# Side-chain swaps in a minibinder against pyocin activator protein PrtN

The target was pyocin activator protein PrtN from *Pseudoalteromonas luteoviolacea*.

Target sequence: MSAVSGNLPSGSTHSDSGKPDFEKVLVAKYGVLIPPAEVWRVLGYPSHNAYRKAIQKKELPIPVFQINNRKGRFAFSIDVANWMNRIWEEKVTKNI

Starting binder: SSLTPEELAYFKSLLKSELAKELGLNEEKVIVDLDVEDAVLFVESDKGNQFELNANNPEESENLLGSEEDMAKALEVFKEIFEEIKEVLKAKQ

The predicted pose of the binder on its target:
């Protein structure tokens, strides 16, 4: 039994490092845009007010934006995925 | 905020009760997150509502999920209760 295999087949839902394919996961659940009601939870804020305060302080890790005639702030799934990839590389893997 | 933890718990409980009554919700499943300093209330409910309500600047309130009728009712509840919060804060001066 192999304890760890760091390589997965190309084109899987996981990268070669065993990391989930965050973009595919997010797009499957939300599509290309994450709706305002979900953005703060996807970013891991403990409350909506914590998220709101982070916006005010310009401390969000990704862009959020209003779309004309729609309420609240959206985020692109790709931006969230890229942020998750950066976290994975910094905190989970010790890859080159 | 300058409310004591007990006062905050009281007002949160009052908000949940009055919101549930006004919107026909299950009180125990109403979630409120109150920011006294900014006069902002985030509301989530078992009907799937999510509102960000501003008592001082009502036009800045946002309906993230739910009907505009329900948000308008929730906003009026919050405005009334926030006046009570202000009276408590004034009494502490």
């Amino acid at each position: 039994m192999s304890a760890v295999s760091g390589n997965l087949p190309s084109g899987s839902t996981h990268s070669d490092s065993g990391k989930p394919d965050f973009e595919k996961v997010l797009v499957a659940k939300y599509g290309v845009l994450i709706p305002p009601a979900e953005v703060w939870r996807v970013l891991g804020y403990p409350s909506h007010n914590a998220y709101r305060k982070a916006i005010q302080k310009k401390e969000l890790p990704i862009p959020v934006f209003q779309i004309n005639n729609r309420k609240g702030r959206f985020a692109f799934s790709i931006d969230v995925a890229n942020w998750m990839n950066r976290i994975w590389e910094e905190k989970v893997t010790k890859n080159i | 905020s300058s409310l004591t933890p007990e006062e905050l718990a009281y007002f949160k409980s009052l908000l949940k009760s009055e919101l549930a009554k006004e919107l026909g919700l299950n009180e125990e499943k109403v979630i409120v997150d109150l920011d006294v300093e900014d006069a902002v209330l985030f509301v989530e409910s078992d009907k799937g509502n999510q509102f960000e309500l501003n008592a001082n600047n009502p036009e800045e309130s946002e309906n993230l999920l739910g009907s505009e009728e329900d948000m308008a009712k929730a906003l009026e509840v919050f405005k009334e209760i926030f006046e009570e919060i202000k009276e408590v804060l004034k009494a502490k001066q």

All structures and binding effects described here were computed, not measured.

## D33S, L34Q, F42H and N63F

Binder D33 hydrogen-bonded to target S47 and N49, and F42 lay against target W40 and H48. L34 and N63 grazed target N49 and K71, respectively. This variant's predicted affinity decreased sharply. No reliable complex emerged, possibly because serine shortened a hydrogen-bonding side chain and histidine offered less hydrophobic surface.

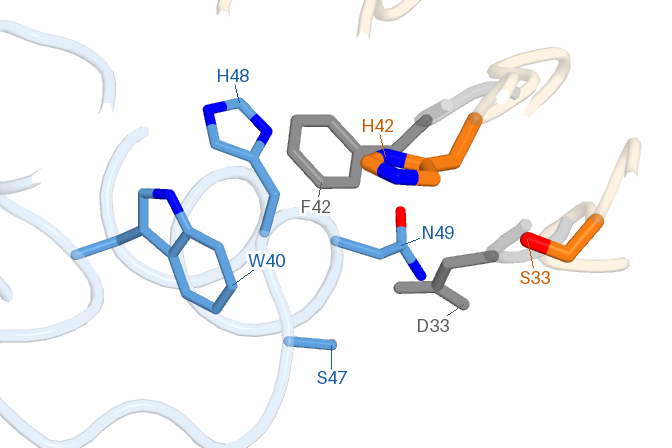
D33S and F42H beside target W40, S47, H48 and N49, with old side chains gray, new ones orange and target residues blue. In every panel, a dashed line is a polar contact in that particular model; the discussion ignores those that don't recur across predictions.

## D33R, D38N, E52Q and L65M

Binder D33 bonded to target S47 and N49, while D38 formed salt bridges with target R52 and K53. E52 rested on target H48, and L65 on target A37. The variant was predicted to bind far less tightly than the incumbent, the best design so far. Its placement was uncertain, but removing acids plausibly suited this basic surface poorly.

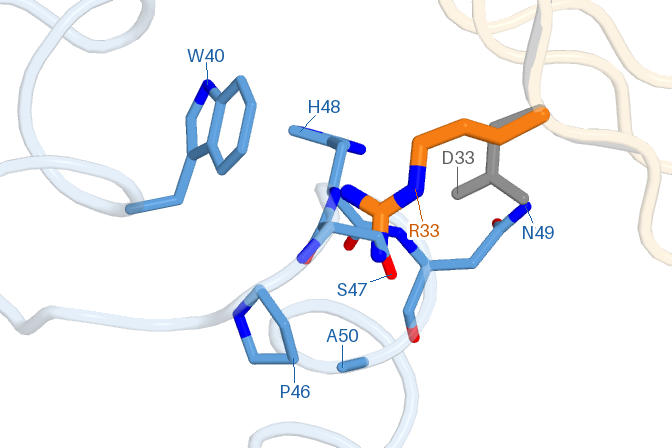
D33R, overlaid on the earlier pose, near target S47, H48 and N49.

## S13A and E87A

Binder S13 and E87 sat in helices without persistent target contact. With these swaps, the binder likely ranked alongside the incumbent, which was retained. Neither alanine engaged the target, consistent with that result.

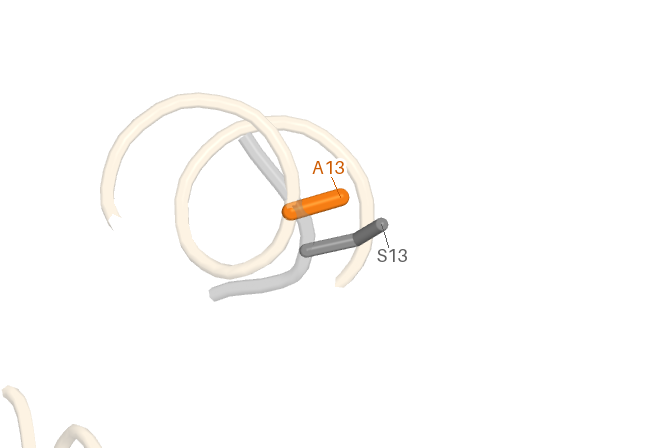
S13A, with no target residue near enough to draw.

## L8Q, N63Q and E87A

Binder N63, in strand 4, brushed target K71, whereas helical L8 and E87 had no lasting contact. In the model, these swaps appeared to enhance binding, and the variant became the incumbent. Q63 still only brushed K71, and binder E52 and L64 lost their packing against target H48, so the contacts did not explain the gain.

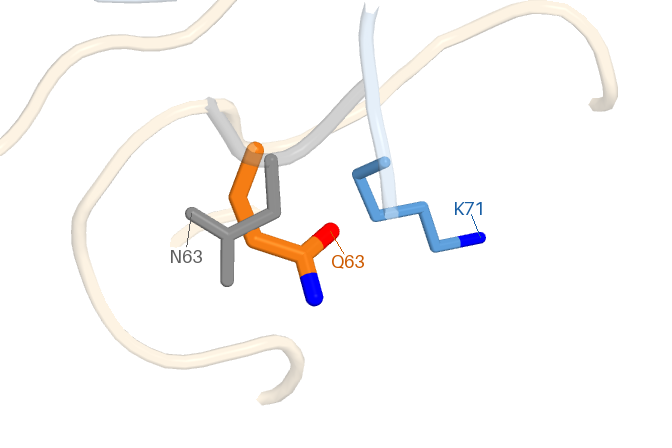
N63Q beside target K71.

## D38S and E44V

Binder loop residue D38 paired with target R52 and K53, and E44, in strand 2, with target R41. The swaps greatly reduced predicted affinity. No dependable pose was found, perhaps because neither serine nor valine could form those salt bridges.

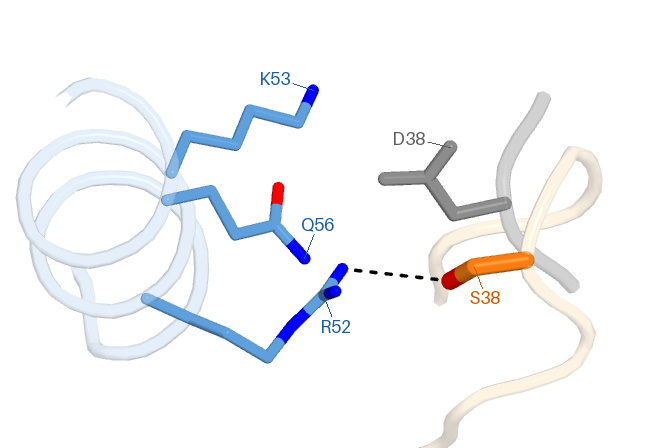
D38S near target R52, K53 and Q56.

## L14K, L19I and L65A

Binder L65 packed against target A37, while L14 and L19 lay off the interface in helix 1. The resulting binder was computed to be about as tight as the incumbent and was not adopted. A65 scarcely reached A37, and D33 lost its bond to the target N49 backbone, but E52 and L64 regained target H48. These shifts may have offset one another.

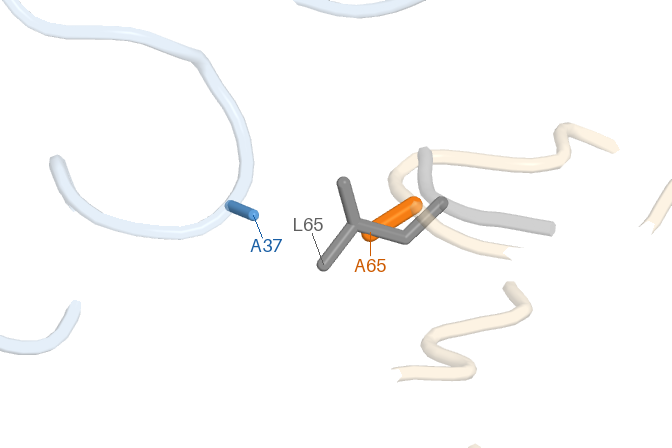
L65A beside target A37.

## I31V, E44Q, Q50E and E60P

Binder E44 paired with target R41, and Q50, in strand 3, packed against target A37 and hydrogen-bonded to its backbone. I31 and E60 had no stable contacts. The variant's predicted affinity fell steeply. E50 took over the R41 salt bridge, but the A37 contacts vanished. Binder E52 regained target H48, while F42 lost target W40 and D33 its bond to the target N49 backbone. Relocating the acid apparently could not replace the original arrangement.

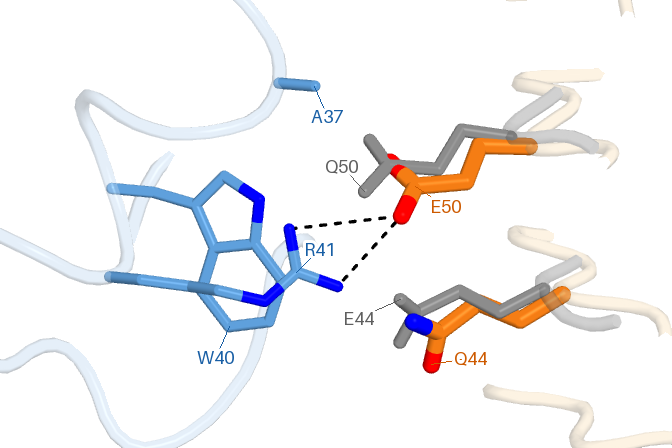
Q50E and E44Q near target A37, W40 and R41.

## D38W and E62Q

Binder D38 bridged target R52 and K53, and E62 hydrogen-bonded to the target G72 backbone. The variant was expected to bind much less tightly than the incumbent. W38 merely grazed target R52 and Q56, as Q62 did target K71 and G72, suggesting that aromatic bulk was a poor substitute for charge pairing.

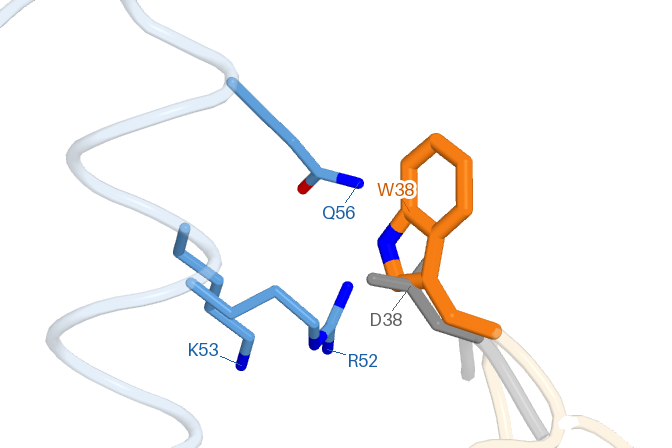
D38W near target R52, K53 and Q56.

## F42Y, E44Q and L65G

Binder F42 touched target W40 and H48, E44 paired with target R41, and L65 met target A37. With these swaps, the binder likely ranked far below the incumbent. Y42 kept only H48, Q44 hardly reached R41, G65 disengaged, and binder Q50 lost its bond to the A37 backbone. The combined loss of packing and polar contacts probably accounted for the drop.

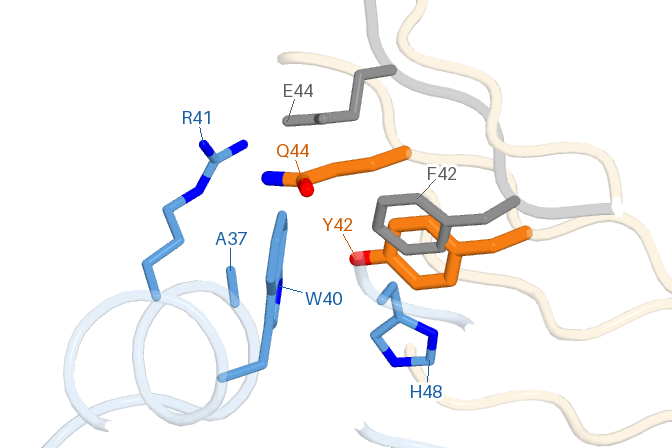
F42Y and E44Q near target A37, W40, R41 and H48.

## L14K, L19I, E62I and E80K

Of these binder positions, only E62 engaged the target, through the G72 backbone. The modelled swaps appeared to strengthen binding and were carried forward. I62 packed against target K71, while binder D33 lost its bond to the target N49 backbone. Isoleucine may have suited the aliphatic stem of the lysine, although its contribution was not isolated.

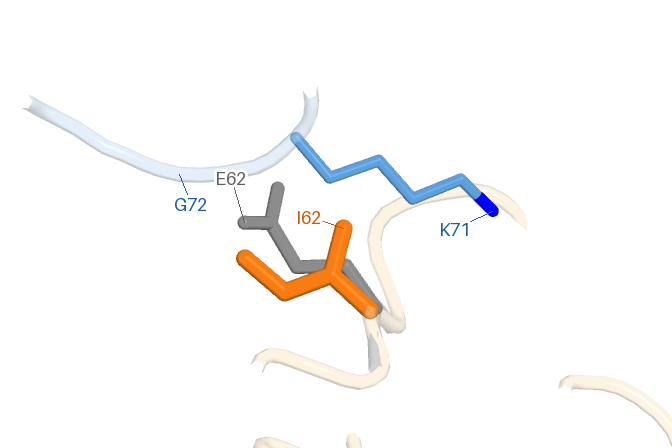
E62I beside target K71 and G72.

## D38Y, Q50I and E52M

In the new incumbent, binder D38 paired with target R52 and K53, Q50 bonded to target A37, and E52 lay against target H48 and R52. The swaps strongly reduced computed affinity. The binder could not be placed confidently, plausibly because the replacements removed both negative charge and the hydrogen-bonding amide of Q50.

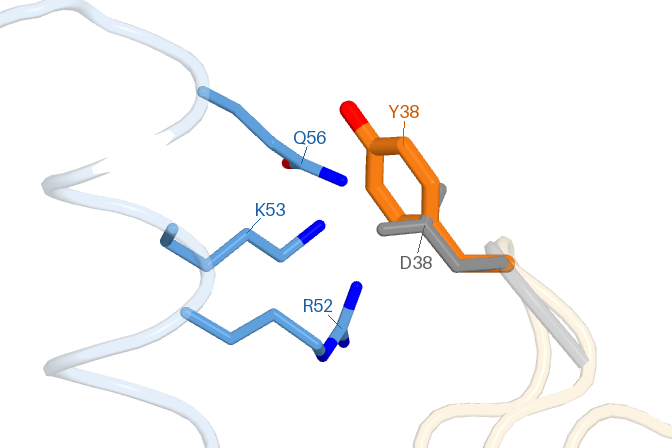
D38Y, overlaid on the earlier pose, near target R52, K53 and Q56.

## L34V, D38N and E68A

Binder L34 skimmed target N49, while salt bridges joined D38 to target R52 and K53 and E68 to target K71. The result was predicted to be a much looser binder than the incumbent. V34 still skimmed N49, but N38 only grazed R52 and A68 lost contact. Because asparagine is close to aspartate in size, lost charge was the likelier cause.

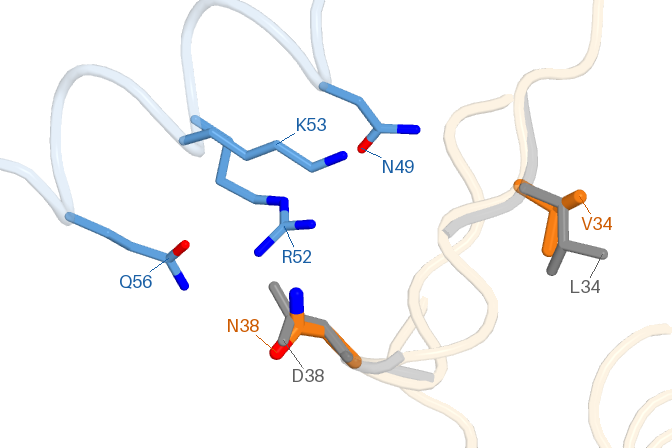
D38N and L34V near target N49, R52, K53 and Q56.

## D35S, D38H and Q63D

Binder D35 and D38 both paired with target R52 and K53, and Q63 by now hydrogen-bonded to and packed against target K71. The variant's modelled affinity decreased greatly. No trustworthy pose resulted, presumably in part because R52 and K53 were stripped of their acidic partners.

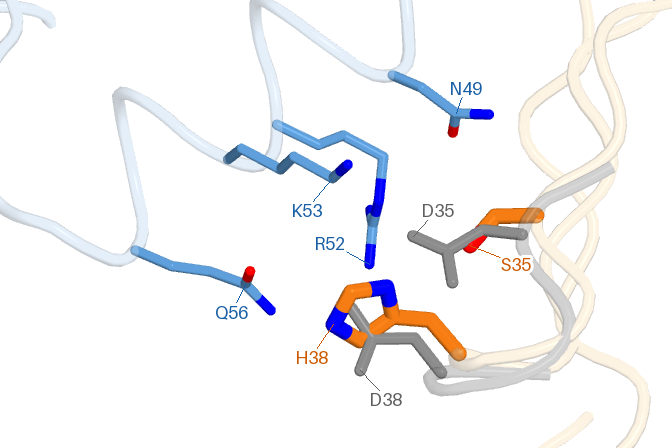
D38H and D35S near target N49, R52, K53 and Q56.

## S45D and L65A

Binder S45, in strand 2, had no persistent contact, and L65 rested on target A37. The variant was predicted to bind more tightly than the incumbent and replaced it. D45 stayed out of contact and A65 only brushed A37, but binder Q50 gained a hydrogen bond to target W40. L65A had earlier been part of a neutral variant, so the added negative charge or the changed background may have mattered.

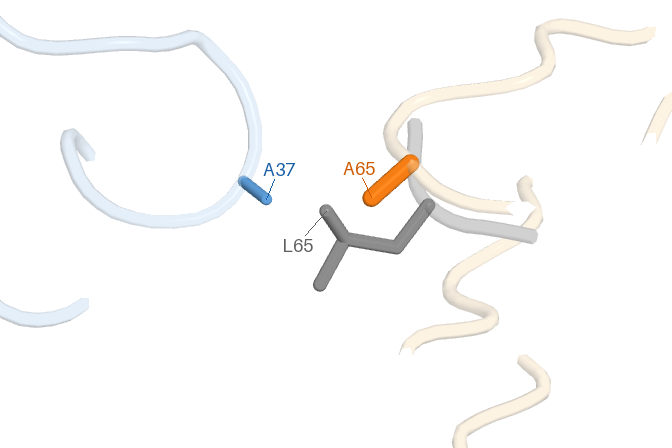
L65A beside target A37.

## D35I, E44D, L64F and E68R

Binder D35 paired with target R52 and K53, and E44 with target R41. L64 nestled against target P36, A37 and H48, and E68 now only grazed target K71. With these swaps, the binder likely ranked well below the incumbent. Its pose was unresolved, and lost negative charge, shorter reach at position 44 or crowding at 64 could each have contributed.

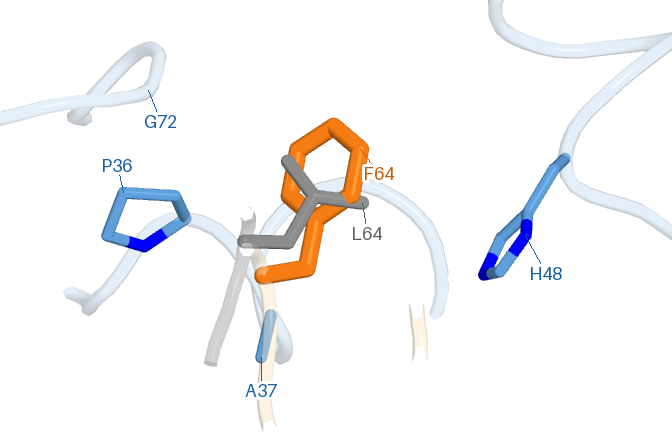
L64F near target P36, A37, H48 and G72.

## D38E, F42L and L64I

Binder D38 engaged target R52 and K53, F42 covered target W40 and H48, and L64 met target P36, A37 and H48. As modelled, these swaps appeared to impair binding severely. No reliable complex formed despite the conserved charge and hydrophobic character, suggesting that side-chain length or shape also mattered.

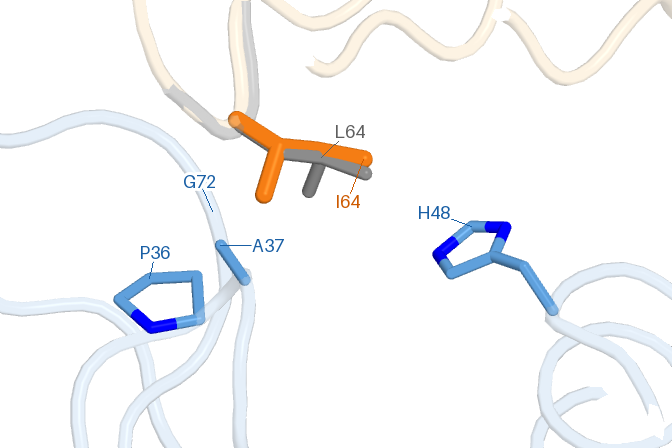
L64I, overlaid on the earlier pose, near target P36, A37, H48 and G72.

## Final design: L8Q, L14K, L19I, S45D, E62I, N63Q, L65A, E80K and E87A

The best design was the variant that added S45D and L65A. It was predicted to bind far better than the starting binder, with a confidently modelled interface.

Final sequence: SSLTPEEQAYFKSKLKSEIAKELGLNEEKVIVDLDVEDAVLFVEDDKGNQFELNANNPEESIQLAGSEEDMAKALEVFKKIFEEIKAVLKAKQ

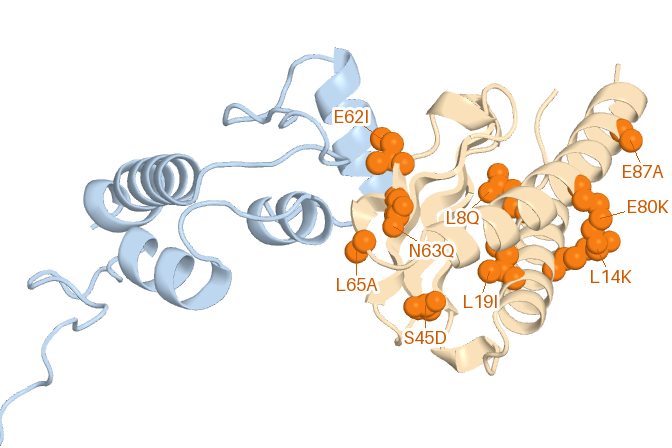
The final complex, with the target pale blue, the binder pale orange and side chains that differ from the start as orange spheres.

The predictions favored binder acids facing the target's basic residues: aspartates at 35 and 38 for R52 and K53, and glutamate at 44 for R41. They also favored keeping D33 for hydrogen bonds to target N49, and the neutral amide of Q50 for target A37 and W40. Packing came from the F42 ring on target W40 and H48, L64 on target P36, A37 and H48, V40 on target R52, and E52 on target H48 and R52.

Predicted gains came from swaps outside this core, including isoleucine at 62 and glutamine at 63 near target K71, while alanine was tolerated at 65. Every variant that altered D33, D35, D38, F42, E44, Q50, E52 or L64 fared far worse, although none of those swaps was tested alone. The predictions therefore favored refining the periphery and argued against neutralizing, moving or resizing the core acids, or reshaping F42 and L64.